Fitting a nanobody to an AMIN-like domain

A surface that mixes exposed aromatic rings with acidic side chains poses an awkward problem: a binder has to cover the greasy parts without stranding the charges away from water. The site here, made mostly of loops on an AMIN-like domain-containing protein from Promicromonosporaceae, is such a surface.

The target sequence is: MRTRLRLAAAASVMAVSLLASGCTAPSSGLPDAAAASVADELAAADAADAATEAELAEEAAERLAAEERTIHGELTARESAAAAVLDDVWWWLDSPPSADAALTVTGARTELLDGVDRLVLDLAGTGEPGWGVEVVETASDDGSGFPVEVEGDQFVLLRLAGMEFPVDAEHAQIEPQLLDVDGAALAQVAVRFWSEGNLNVFLGVVGDGEPQVTAELHHDPLRLVVDVAHP

The starting nanobody is: QVQLQESGGGLVQAGGSLRLSCAASGSIWGIYMADWDRQAPGKQRELVATIGSEGHTKYADSVKGRFTISRDNAKNTVYLQMNSLKPEDTAVYYCNAFIIRGPNDFGRYWGQGTQVTVSS

Co-folded model of the target and the binder:
């Protein structure tokens, strides 16, 4: 059971001043009920996906503006948010995906190193992934909210974006799974389900101090390396 | 216990069509993703088509434009519509699916296969 956000009515309504308002070639230039009715029908017919993108873009613009310490700077108006939507849609990531990103995670492994426990995610495909790292209160799946069983005292969410649907044997995405690590900092890793271009990975971290997690993209071969420092 | 059952195979003349079905039975929440593979005599098994939980699909180059994978979530069933069949499509076709039985209870299951034979 999934609630889908939709990208519908706001974008359609913003174009209303550019179109003839529900009538033949000569127009009075005023927005009318036909434009609002069309926006309502689009929202009703396909509201889940369309509204999701618009709502994410608006939230991203607002958060970015609030976090900037732009003293006396002008915040972007809601009307110009459409031009910046793609720049703001990735506000929850530490690195946005490249425009041509179409990748799969083909392998996941862990390494116990001096000073760090490491997760390596092997990548194949086109472009570069987006990714973000966030300490979370609970490990749970997006949408459903069901708890994810992963061992650890604290939990870190690694989100990958730009992930294509996992489809062929050479570039097949790894299946949802648990990796037992039993390291000094990293207890377990839970690889979850691909959904809507994203793949979530939960790290179960040992200890009650603030987790020290870094992620870095490496090339040749393409891989995301995630280090969890020993406490 | 989860089981996958294929049906719809058989003998057909070149240019004809068949529709394969793969029905999942047992206590399941749903199918995360499913594949149709095939294996011709003396050859390795190869991926034919795949479909995800959100309906995304991909196909082997040899079947693009001729085969269509689809799913009916209410029936926990995956289909392969095969059109414009050629003798080289002759193989045993296997269904497999990654099935979710609960939020932390999931795994991949395989069917036993169904024979498709295309005569020239």

All structures and outcomes are computed, with each change's effect inferred from a predicted interface rather than measured. Numbering runs sequentially along each chain, without an antibody scheme. Residues named here belong to the binder up to 120 and to the target above that.

The first candidate combines F98->G and N104->Q in CDR3, and its predicted effect on binding is unfavorable. Glycine gives up the ring's contact with target E175 and P176, while the longer glutamine keeps a hydrogen bond to the E149 backbone but loses those to P147 and R192. The binder also shifts, and neither substitution can be blamed alone.

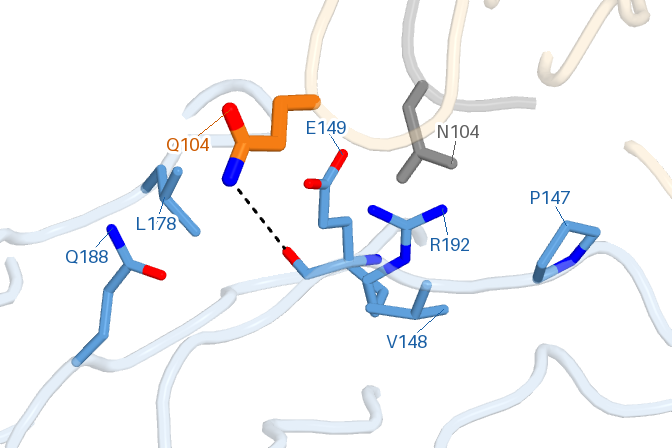
N104->Q near target P147, E149 and R192, with the old side chain gray, the new one orange and target residues blue. Here and below, any dashes link polar atoms that lie close in one sampled model; the text follows the consensus of the predictions, so the two can differ.

With T50->K and I100->L, the binder is predicted to grip far worse. T50 in CDR2 normally rests against target F165 and V167, and I100 in CDR3 against F193. The variant cannot be placed reliably, though a charge on that greasy patch is a plausible cost.

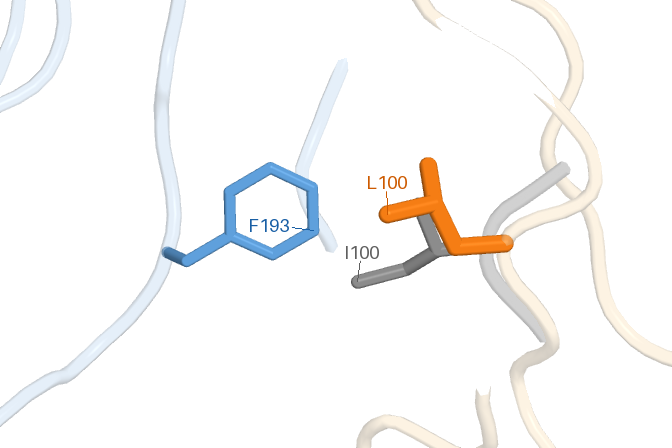
I100->L beside target F193, overlaid on the earlier pose.

The candidate carrying K58->Y and F98->R is expected to bind far more strongly than the working design. In CDR2, lysine reaches only target V167, whereas tyrosine also covers F165, a natural partner for a ring. R98 makes no lasting contact. The binder resettles, trading several hydrogen bonds for one from Y32 to target E175 and bringing I100 against F146. The credit cannot be divided, and both substitutions enter the working design.

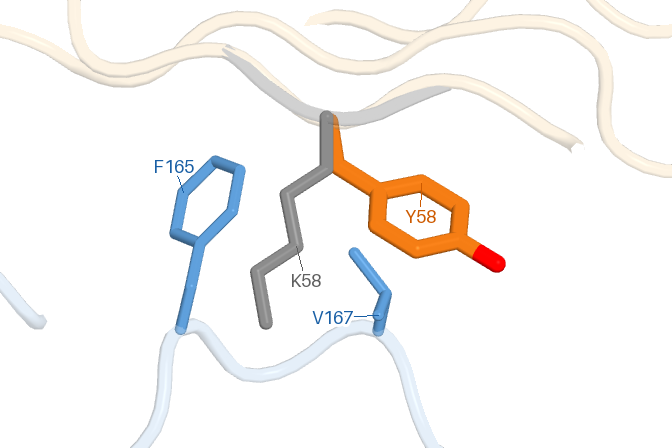
K58->Y beside target F165 and V167, shown in the new pose.

In this model, I51->M in CDR2 appears to leave the binder worse at binding. Either side chain only grazes target F165, and although the binder moves, the contacts do not explain the loss.

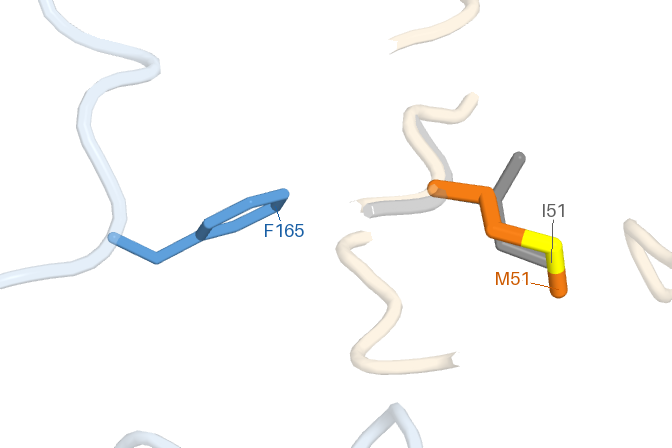
I51->M near target F165, shown in the new pose.

For Y32->S in CDR1, the predicted effect is strongly unfavorable. Tyrosine lays its ring against target P176 and F193 and hydrogen-bonds to E175. Serine keeps a hydroxyl but is probably too short for either job, and no dependable binding arrangement emerges.

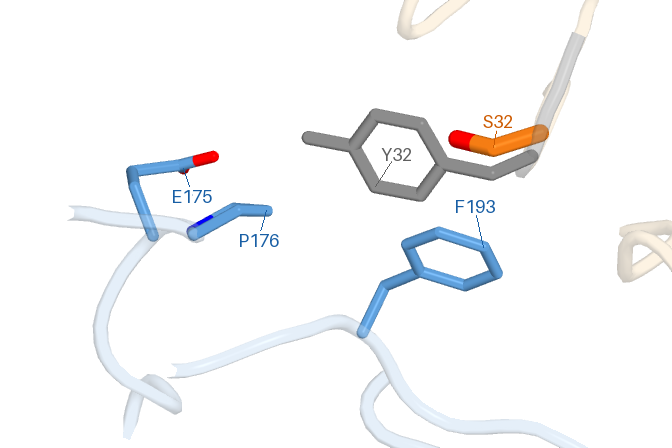
Y32->S with target E175, P176 and F193, overlaid on the earlier pose.

With Y32->V and H56->W, the modelled grip is much poorer. Valine removes the same tyrosine, while tryptophan adds bulk where the CDR2 histidine meets target F165 and W194. The variant's placement is uncertain, and losing Y32 might be explanation enough.

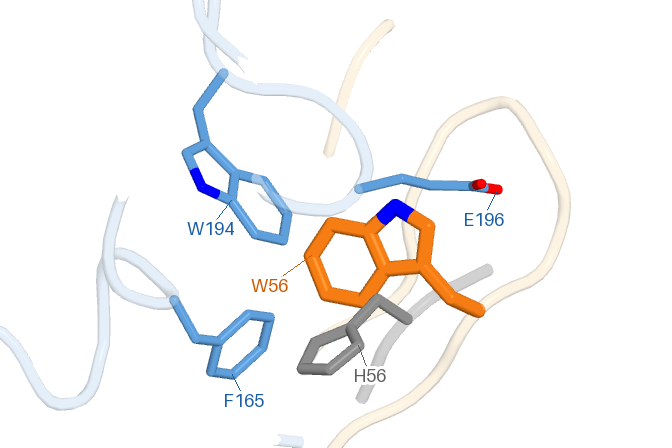
H56->W among target F165, W194 and E196.

The P103->R and F106->I candidate is expected to bind far less strongly than the working design. In CDR3, P103 touches target E149 and hydrogen-bonds through its backbone to R192, while F106 lies against P176, R192 and F193. The new contacts cannot be read with confidence, but the loop may miss proline's stiffness, the ring's broad face or both.

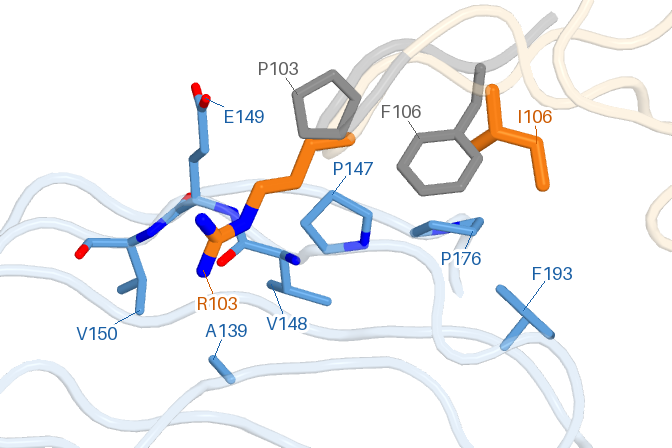
P103->R and F106->I near target E149, P176 and F193, overlaid on the earlier pose.

In this model, E54->Q with H56->F appears to weaken binding. On paper CDR2 gains: glutamine removes a negative charge beside target E196 and hydrogen-bonds to S195, and phenylalanine retains the contacts with F165 and W194. But the binder shifts, Y32 loses E175 and P176, and Y58 loses V167. Those losses may outweigh the local gains.

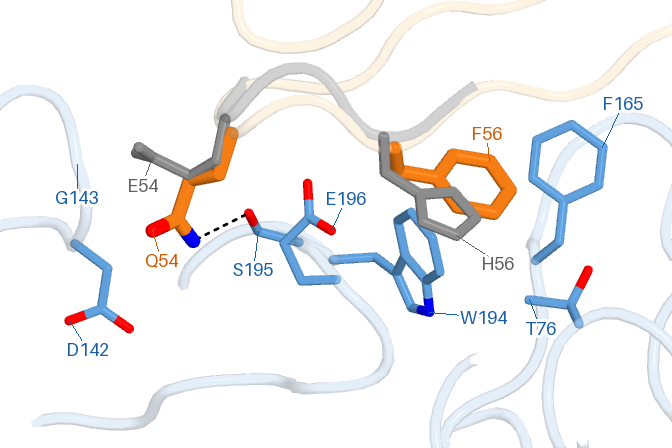
E54->Q and H56->F with target F165, W194, S195 and E196, shown in the new pose.

The computed effect of T50->I with E54->K is strongly unfavorable. Isoleucine touches target F165 and V167 just as threonine does, and lysine lies against acidic D142 and E196, seemingly a good match. The pose changes, but these contacts offer no clear reason for so large a drop.

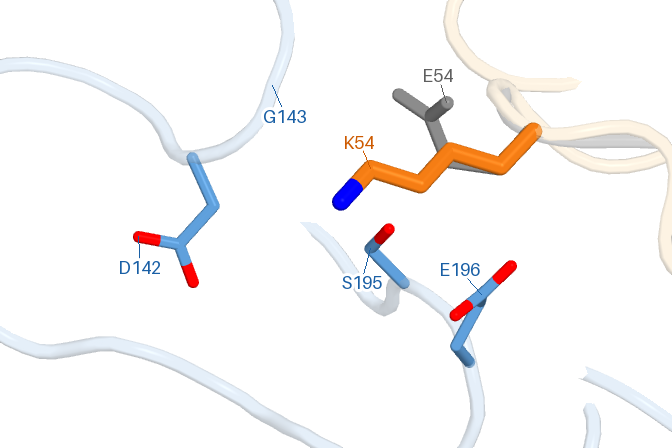
E54->K near target D142 and E196, shown in the new pose.

With W29->F in CDR1, the binder is predicted to hold the target less well. Tryptophan spans target F146 and P147, whereas phenylalanine reaches only F146, suggesting that the larger ring's coverage matters.

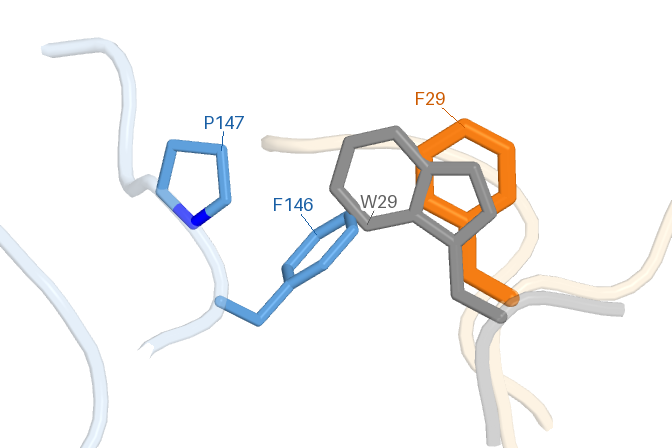
W29->F beside target F146 and P147.

The candidate with S53->G and N104->L is expected to bind much more weakly than the working design. S53 in CDR2 only brushes the target, but N104 hydrogen-bonds to R192 and the E149 backbone, which a leucine side chain cannot do. Glycine may also loosen its loop. Without a trustworthy pose, both explanations stay tentative.

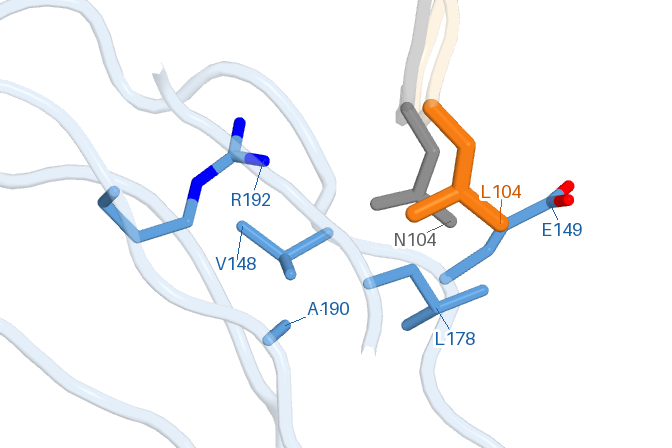
N104->L among target E149, L178 and R192.

In this model, I100->E appears to make a poorer binder. Isoleucine nestles against target F146 and F193, whereas glutamate forms a salt bridge with R192 but comes close to negatively charged D141. The binder also shifts, and both P103 and F106 lose their hold on R192. The salt bridge apparently does not repay the lost hydrophobic contact and the disturbance around it.

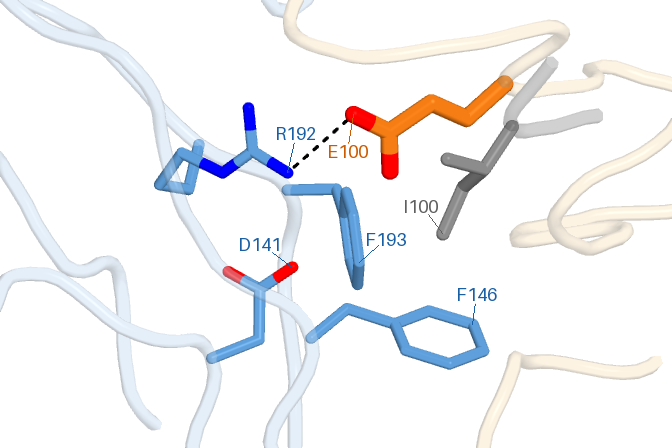
I100->E among target D141, F146, R192 and F193.

For S53->D, the predicted effect on binding is favorable. Where serine hardly makes contact, aspartate sits against target F193 and S195 and hydrogen-bonds to S195. It comes near the like charge of E196, but the charge on binder E54 no longer does, so the new bond may come at little extra electrostatic cost. D53 joins the working design.

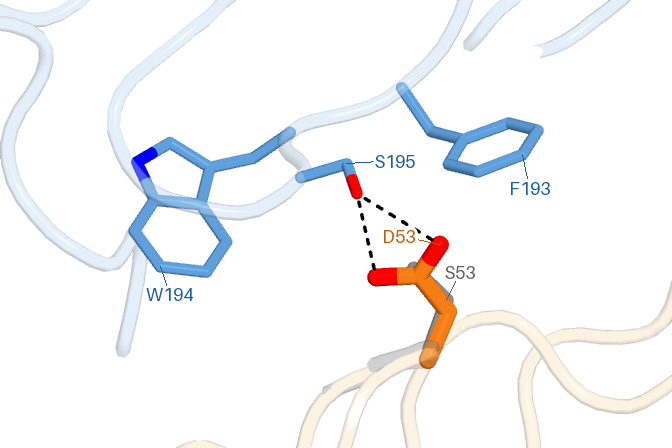
S53->D beside target F193, W194 and S195.

With Y32->Q and F106->K, the binder is predicted to grip far worse. Both original rings lie against target P176 and F193, and flexible polar side chains are probably poor stand-ins on that nonpolar surface. The variant finds no convincing position, in keeping with the earlier candidates that remove either ring.

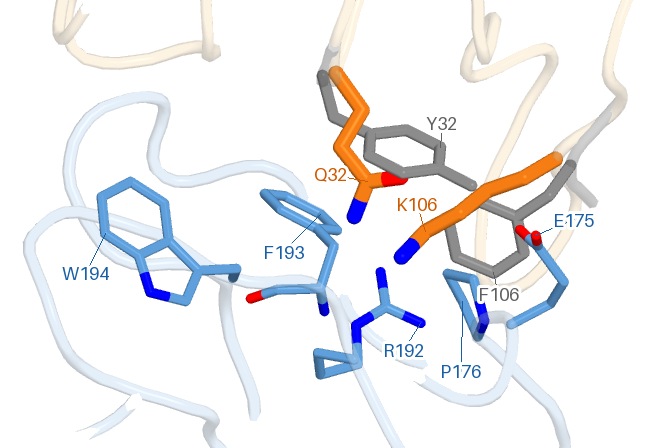
Y32->Q and F106->K near target E175, P176, R192 and F193, overlaid on the earlier pose.

The M33->V candidate is expected to bind far less strongly than the working design. Methionine stretches from CDR1 to target F165 and P166, while the shorter, branched valine only skims P166. Both side chains are hydrophobic, so reach and shape seem to be what count. The charge on binder E54 also moves back toward target E196, which may add to the cost.

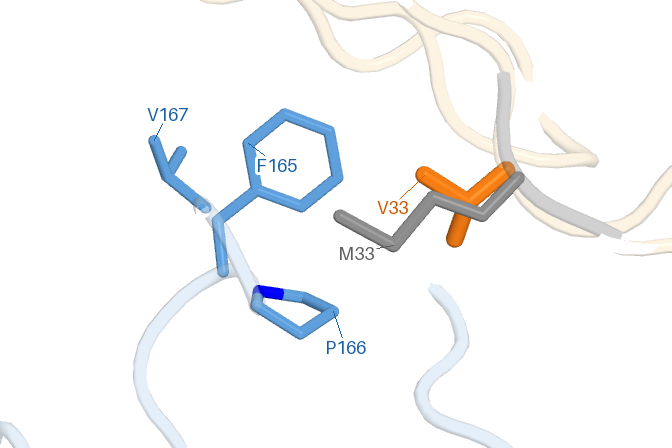
M33->V near target F165, P166 and V167.

In this model, W29->M with Y32->L appears to leave the binder much worse at binding. Methionine still touches target F146 and P147, but leucine keeps only F193, giving up P176 and the hydrogen bond to E175. As the binder shifts, R98 forms a salt bridge with E175, while D53 and I100 come away from F193. The missing tyrosine is the likelier culprit, although the methionine may contribute.

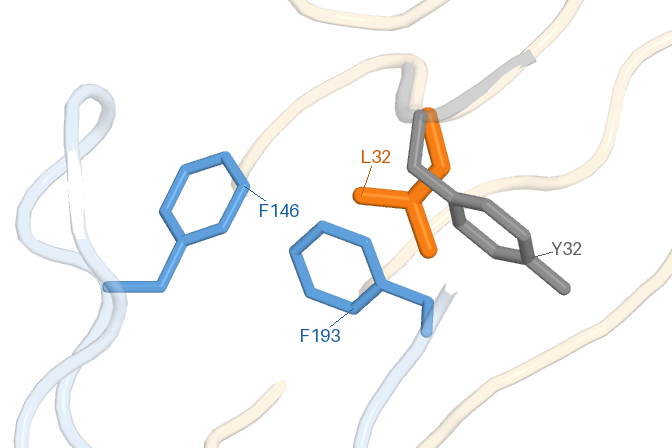
Y32->L with target F146 and F193, shown in the new pose.

The computed effect of G30->K in CDR1 is strongly unfavorable. Glycine scarcely meets target F146, and lysine does lie against it. However, I100 loses F146, F106 loses F193 and T50 loses V167, while the charges of E54 and E196 again draw close. The long side chain may crowd out contacts more useful than the one it adds.

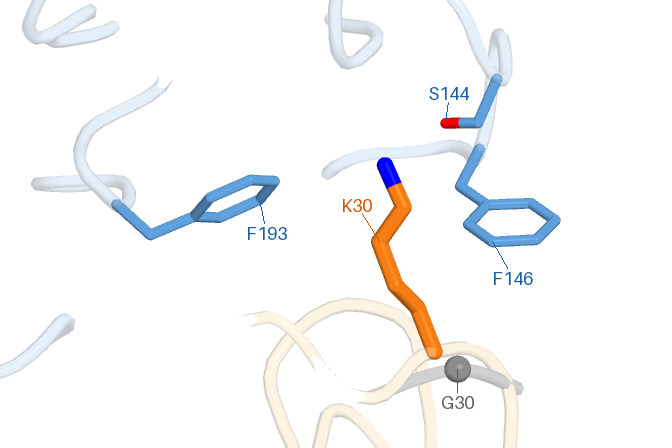
G30->K near target S144, F146 and F193.

The best design overall carries S53->D, K58->Y and F98->R. It is predicted to bind far better than the starting nanobody, and its interface is modelled with confidence.

The final sequence is: QVQLQESGGGLVQAGGSLRLSCAASGSIWGIYMADWDRQAPGKQRELVATIGDEGHTYYADSVKGRFTISRDNAKNTVYLQMNSLKPEDTAVYYCNARIIRGPNDFGRYWGQGTQVTVSS

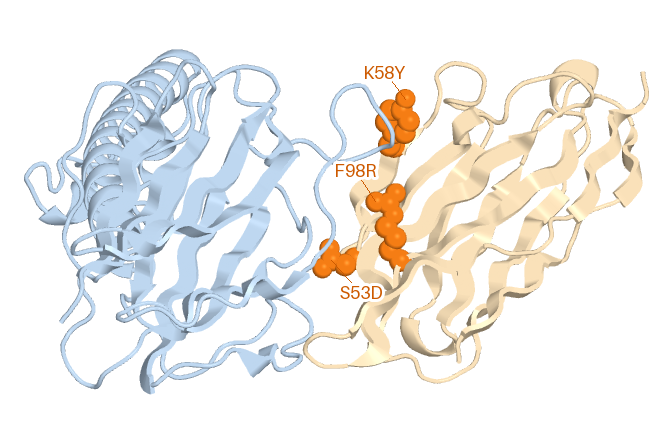
The final complex, with the target pale blue, the binder pale orange and the substituted side chains D53, Y58 and R98 as orange spheres.

For this target, the predictions favor broad rings and well-fitted nonpolar side chains over the exposed aromatics. Binder Y32 and F106 cover target P176 and F193, with the tyrosine hydroxyl also reaching E175, and every candidate lacking either ring fares far worse. Tryptophan at 29 and isoleucine at 100 suit target F146, with glycine at 30 apparently leaving them room. Around target F165, the favored set is a long methionine at 33, threonine at 50, histidine at 56 and tyrosine at 58, though that tyrosine's benefit cannot be separated from that of R98.

Beside these patches, the predictions favor short polar side chains that make hydrogen bonds: aspartate at 53 for target S195, and probably asparagine at 104 for the E149 backbone. They argue against shrinking the side chains at 29, 32 and 33, putting charges at 30 or 100, and assuming that an added salt bridge or hydrogen bond will help when it disturbs the contacts around it.